The target is the HicB-like antitoxin domain-containing protein of a toxin-antitoxin system from the Patescibacteria group; the sequence shown may be a single domain of it. The site in question spans strands, a helical stretch and adjoining loops.

Target sequence: MVISKPSQIKLSVSITKQGKRYVAYSPALDFVTSGRSETEARKRFAEGVLLFLEGLEEMGTTEEVLKSLGWERERKQWQPPKIVSHSSMSLRIPVAV

The binder is a nanobody (VHH) of 123 residues, which starts as: QVQLQESGGGLVQAGGSLRLSCAASERLDDLAVMGWFRQAPGREREFLAQIRLLGGSTYYAESVKDRTTISRDNAKNTVYLEMNNLNADDTGIYFCAASRFYFKGGPIRAEYWGQGTQVTVSS

Co-folded model of the target and the binder:
């Protein structure tokens, strides 16, 4: 399957700081990249999405892989899994003493 | 462009061990994952091991995991492969691979490959 027409999709990106690195994670694609700044990590995130989708097309595995990640096809366009909510939870974590 | 240079190949006695090195032209923390593959004559390239460079988690092919270790030295921008108890089936060209992107669910999808280093196991 080839995405033959330019279109925009919205993908969640989670960016965390780990030491001096900014780590970008894609829940919809289950991939990770990083940069030395938030700006670099965001650029690599965009690059990684394109490389991922191009790689799937080259291998002819787009439908198989995207369905396994929860994507759905609507009128010949793949849509990422719907995001129901973003939130945080306060949890007590056992601590070894 | 990231360049990868393997070293440490050569002739090894059956039952012996190998230790391969892969030096990267960039800092390891600018990459997401590095790994090792091998290719025996007449066979397809086979995944052996990978290390996620952020966090250090490792993943091994089932066929070799009990005798194989992948490790890294950030100061030298180098990743290592150690494999013990070698036999003739371990003969082949060993390739280093790297990517700026880590995709869960399988072997590294390499952006960069080394040229390979020959390992020959004699009995």

Numbering runs sequentially along each chain, not by an antibody scheme. All structures here are computer models, and all binding effects are predicted from them, not measured. Each variant is compared with the reference, the best design so far. The first reference is the starting nanobody, which cannot be placed reliably on the target.

Problem: Could D30→R, in the binder's CDR1, cost it some of its grip on the target?

Solution: Yes, the predicted grip loosens. The substitution reverses a charge, but neither version has a dependable binding position, so contacts cannot explain the loss. The binder keeps D30.

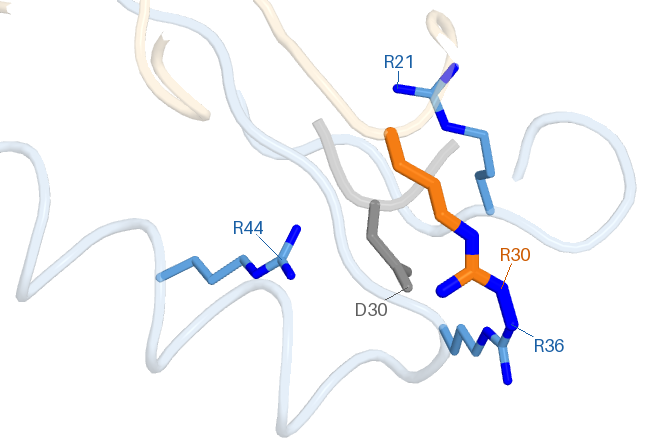
Binder D30→R near target R21, R36 and R44, with the old side chain gray, the new one orange and target residues blue. Each close-up shows one of several predicted models, with close polar atoms joined by dashes; a bond that most other predictions lack is treated as absent in the text.

Problem: Does Y102→V, in CDR3, strengthen binding to the target?

Solution: No, predicted binding stays about the same. Placement remains uncertain with either the aromatic ring or the small branched side chain, so the variant says little about this position in a formed interface. Y102 stays.

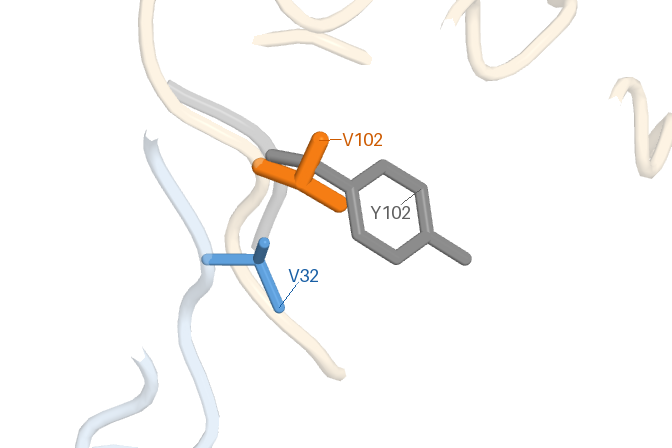
Binder Y102→V beside target V32.

Problem: Good or bad for binding: F103→I, in CDR3?

Solution: Good, and by a large predicted margin. The previously unplaced nanobody now takes a well-defined position, with I103 resting against target D30, F31 and F52. Both side chains are hydrophobic, so the difference is probably shape: isoleucine may fit beside the target's two rings where phenylalanine cannot. This variant becomes the reference.

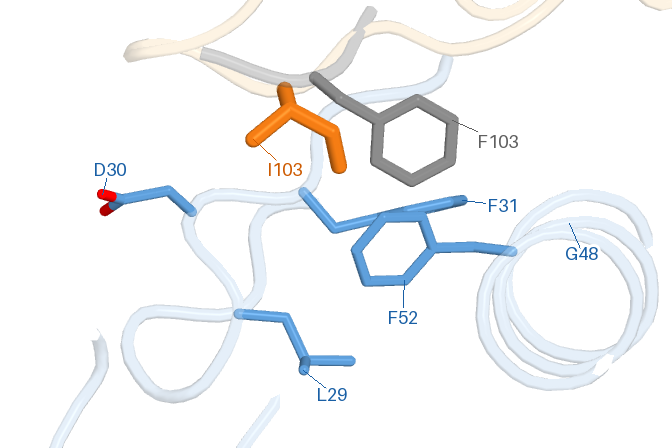
Binder F103→I among target L29, D30, F31, G48 and F52.

Problem: State whether I103→W is favourable or unfavourable for binding.

Solution: Unfavourable, according to the prediction. Tryptophan still touches target F52, reaches V65 and hydrogen-bonds to the L29 backbone, but gives up D30 and F31.

Its neighbours change partners too. Binder R100 gains a salt bridge to target E47, and binder F101 trades target F52 for T33 and R44. Binder K104 and R109 lose target V32 and F52, respectively. The bulky ring seems to push CDR3 into a poorer fit, and I103 stays.

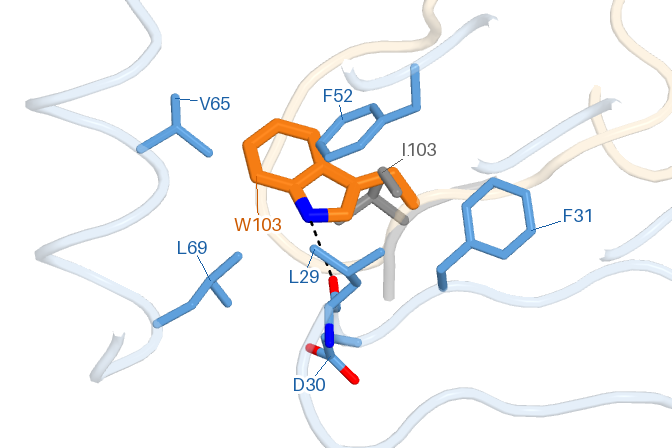
Binder I103→W with target L29, D30, F31, F52 and V65.

Problem: Does I103→K reduce binding to the target?

Solution: Yes, it sharply reduces predicted binding. Where isoleucine nestles against target D30, F31 and F52, lysine leaves the nanobody with no reliable placement. Burying a charge beside two phenylalanines probably costs more than the nearby aspartate could repay. The reference is unchanged.

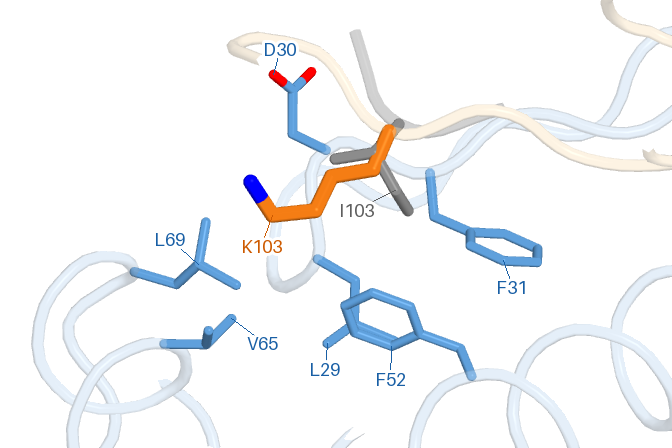
Binder I103→K with target L29, D30, F31, F52 and V65.

Problem: If the reference acquires I103→P, in which direction does binding move?

Solution: Steeply downward, the models predict. The defined binding position disappears, and with it the packing against target D30, F31 and F52. Proline has a shorter reach, restricts the backbone and lacks an amide hydrogen, any of which could unsettle this stretch. I103 is retained.

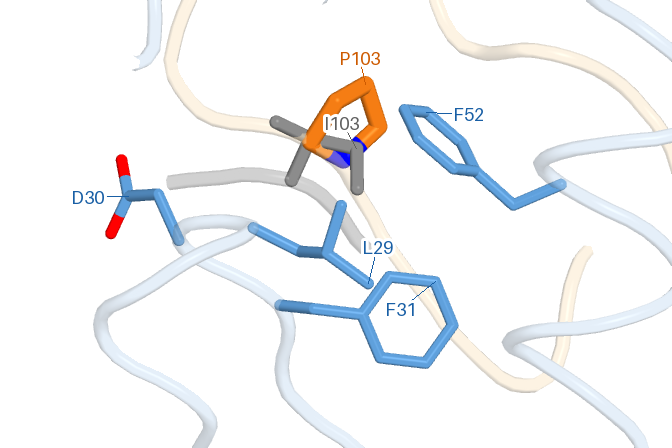
Binder I103→P with target L29, D30, F31 and F52.

Problem: Could G105→S, in CDR3, cost the binder some of its grip?

Solution: No, the modelled grip tightens greatly. Glycine makes no lasting contact, whereas serine engages target D30 through both a backbone and a side-chain hydrogen bond. A small hydroxyl suits an aspartate partner, and replacing flexible glycine may also steady the loop. S105 joins I103 in the reference.

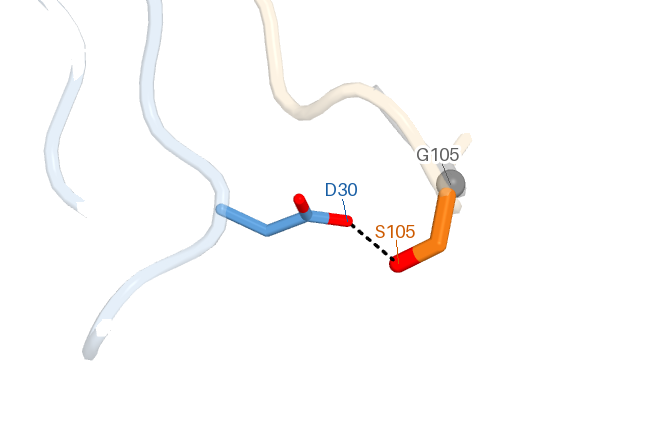
Binder G105→S beside target D30.

Problem: Does R109→F, further along CDR3, strengthen binding?

Solution: Yes, it is predicted to strengthen binding. Arginine leans on target F52 alone, while phenylalanine also covers target G55. Glycine leaves a shallow hollow on a helix, and a flat, uncharged ring plausibly suits that surface better than a charged chain. F109 is carried forward.

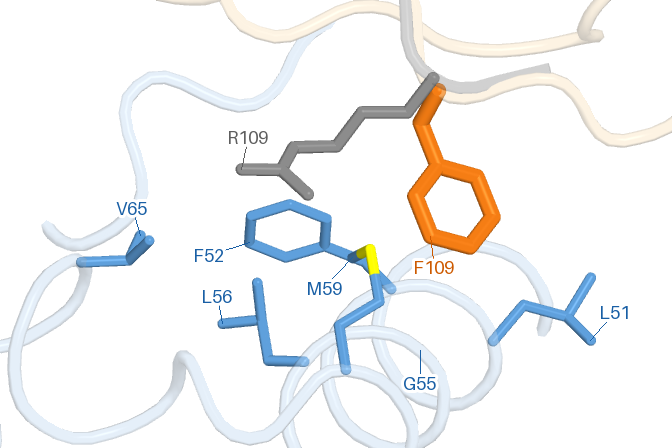
Binder R109→F with target L51, F52, G55 and M59.

Problem: Good or bad for binding: R100→Y, in CDR3?

Solution: Neither good nor bad, as computed. Both residues make a backbone hydrogen bond to target T33 and lie against target R44. Tyrosine forfeits the salt bridge to target E47 but also removes a positive charge from beside R44, and the two effects may cancel. The reference keeps R100.

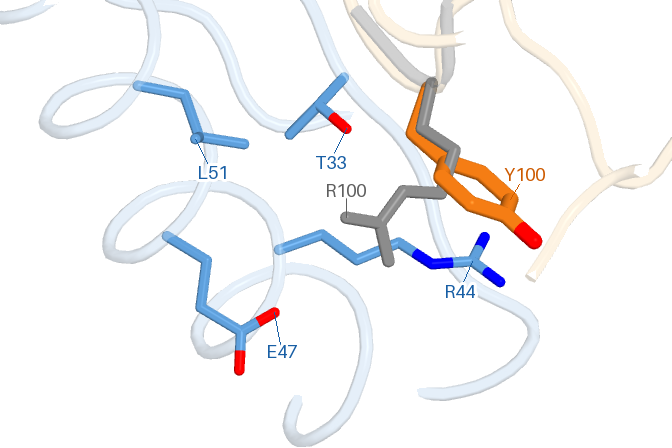
Binder R100→Y with target T33, R44, E47 and L51.

Problem: State whether I103→W is favourable or unfavourable now that the reference carries S105 and F109.

Solution: Strongly unfavourable in the prediction. Tryptophan again exchanges target D30 and F31 for V65 while keeping F52, this time without the hydrogen bond to L29. The improved surroundings apparently make no more room for a large ring, so I103 remains.

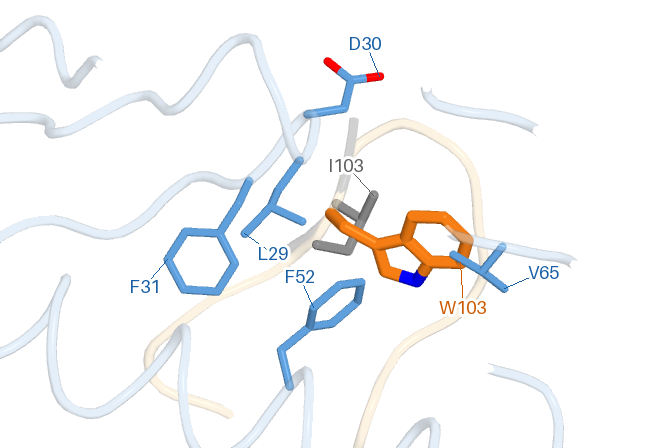
Binder I103→W amid target L29, D30, F31, F52 and V65.

Problem: Does G55→D, in the binder's CDR2, reduce binding?

Solution: No, predicted binding holds. Neither glycine nor aspartate touches the target consistently, so the added charge probably has little to attract or repel. The substitution is not kept.

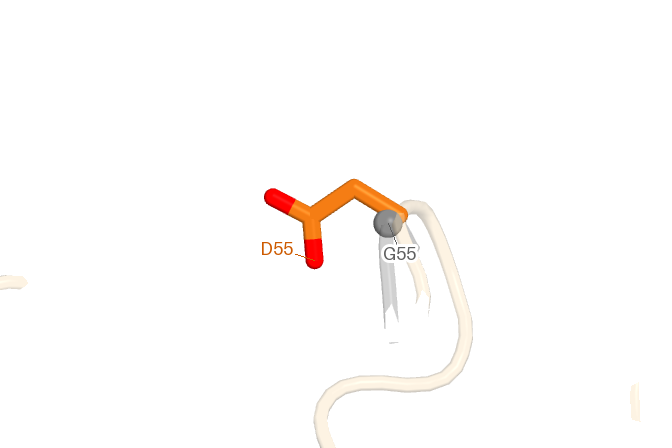
Binder G55→D, with no target residue near enough to draw.

Problem: Suppose the reference acquires K104→R, in CDR3. Which way does binding move?

Solution: Probably nowhere; the prediction stays flat. Lysine already lies along target Y25, D30 and V32 and pairs backbone to backbone with D30. Arginine preserves all this, adding a hydrogen bond to target Y25 and a salt bridge to target D30. These bring no clear benefit, perhaps because polar groups must shed water to pair. K104 stays.

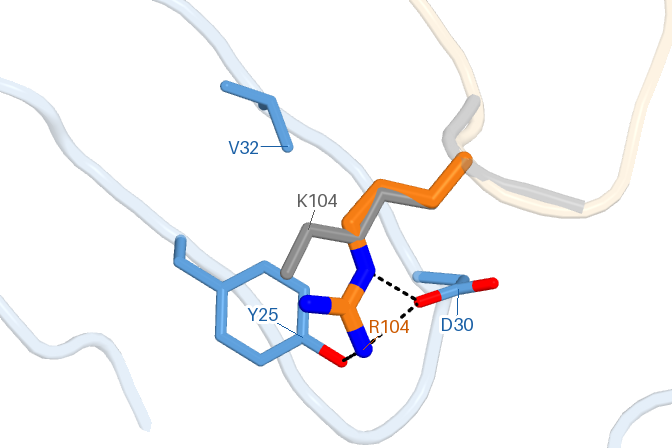
Binder K104→R with target Y25, D30 and V32.

Problem: Could D29→E, in CDR1, cost the binder some of its grip?

Solution: No, the grip is expected to stay as before. Both acidic residues make a backbone hydrogen bond to target R21, which seems indifferent to one extra carbon in the side chain. The binder retains D29.

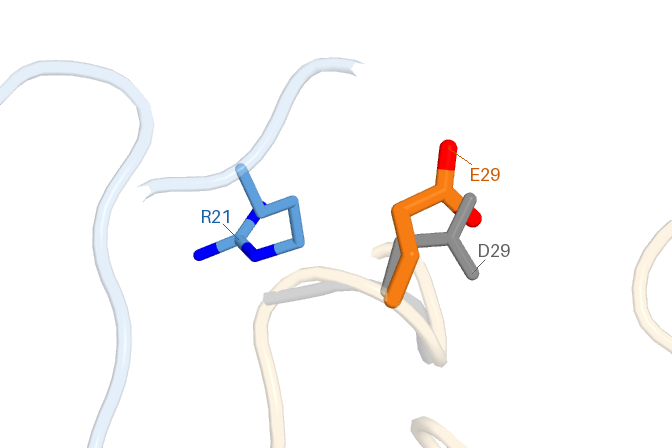
Binder D29→E beside target R21.

Problem: Does F101→Y, in CDR3, strengthen binding?

Solution: No, computed binding gets weaker. Phenylalanine sits against target F31, G48 and F52, and tyrosine keeps these partners while also touching T33. No lost contact explains the decline, but the added hydroxyl may be partly buried without a hydrogen bond to compensate. F101 stays.

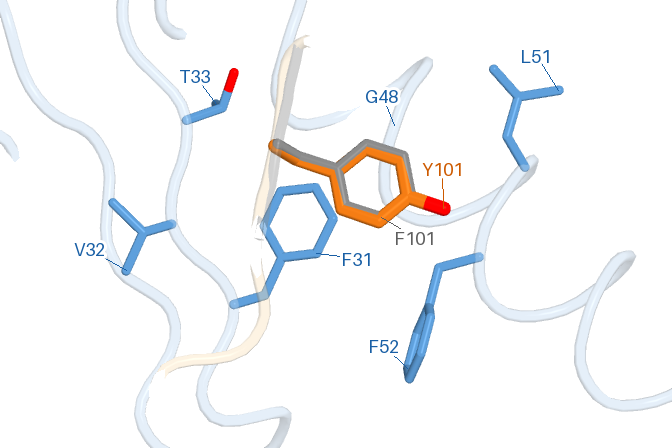
Binder F101→Y among target F31, T33, G48 and F52.

Problem: Good or bad for binding: F109→G?

Solution: Bad, with a large predicted loss. Without its ring, the position loses target F52 and G55 and has no steady contact left. That presumably uncovers a nonpolar patch of the helix, and glycine may loosen the loop as well. The reference keeps F109.

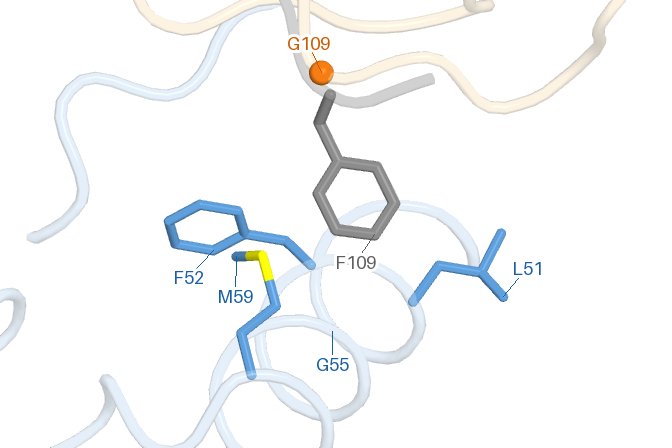
Binder F109→G with target L51, F52, G55 and M59.

Problem: State whether R100→W is favourable or unfavourable for binding.

Solution: Neither; it looks neutral in the models. Like tyrosine, tryptophan keeps the backbone hydrogen bond to target T33 and the packing against R44, while losing both the attraction to E47 and the repulsion from R44. Binder D30 also gains a backbone hydrogen bond to target R21, without evident net benefit. R100 stays.

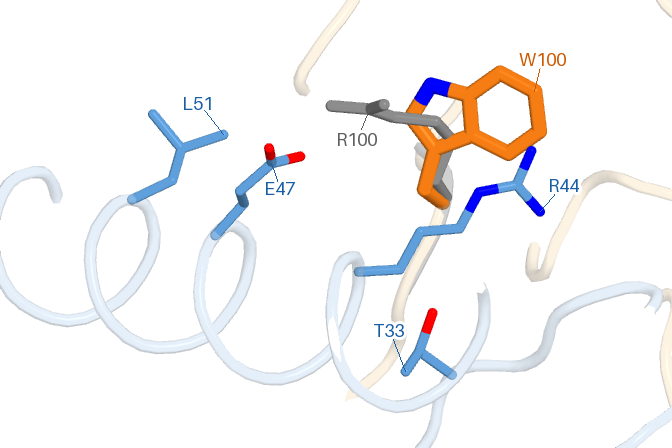
Binder R100→W with target T33, R44, E47 and L51.

Problem: Does F109→I reduce binding to the target?

Solution: Yes, it reduces predicted binding, though less than glycine does. Isoleucine holds on to target F52 but no longer reaches target G55. Being hydrophobic seems insufficient here, and the breadth of the ring probably matters. F109 is retained.

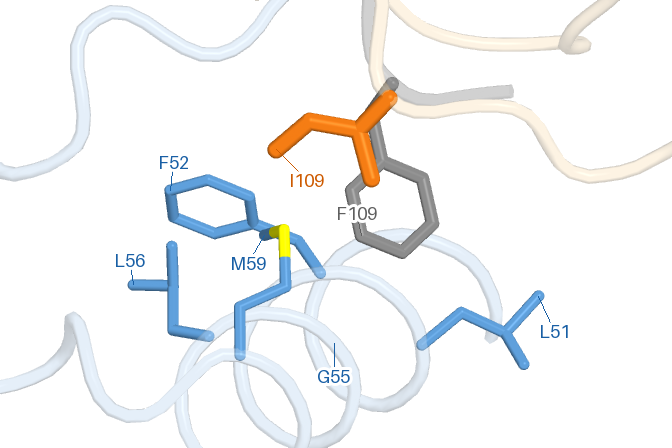
Binder F109→I with target L51, F52, G55, L56 and M59.

The best design overall is F103→I + G105→S + R109→F. It has a confidently modelled interface and is predicted to bind far better than the starting nanobody.

Final sequence: QVQLQESGGGLVQAGGSLRLSCAASERLDDLAVMGWFRQAPGREREFLAQIRLLGGSTYYAESVKDRTTISRDNAKNTVYLEMNNLNADDTGIYFCAASRFYIKSGPIFAEYWGQGTQVTVSS

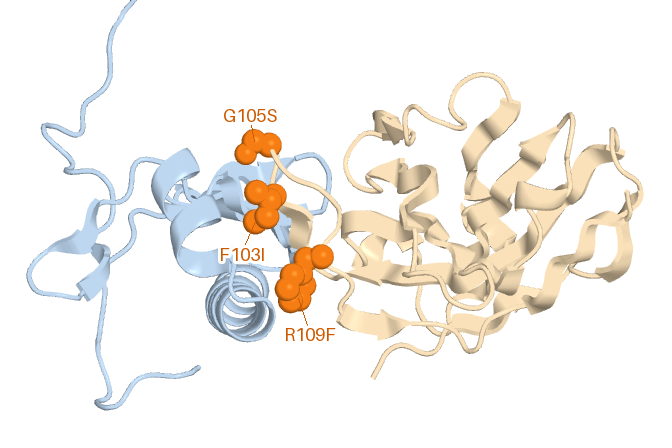
The final complex, with the target pale blue, the binder pale orange and the side chains of F103→I + G105→S + R109→F as orange spheres.

Against this target, the predictions favour a CDR3 that pairs with a strand while covering the nonpolar surface beside it. Binder R100, Y102 and K104 make backbone hydrogen bonds to target T33, V32 and D30, respectively. Between them, binder F101 and I103 meet target F31 and F52. Position 101 does better with phenylalanine than tyrosine, and position 103 prefers a medium-sized, branched hydrophobic side chain. Position 105 benefits from a small hydrogen-bond donor for target D30, and position 109 from an aromatic ring across target F52 and G55.

Binder positions 29, 55, 100 and 104 tolerate the substitutions tried, with no predicted gain. Binder D30, which in the final model forms salt bridges with target R21 and R36, appears best left acidic. The choices to avoid, by these predictions, are an aromatic ring, lysine or proline at binder position 103, a ring hydroxyl at 101, and a smaller or positively charged side chain at 109.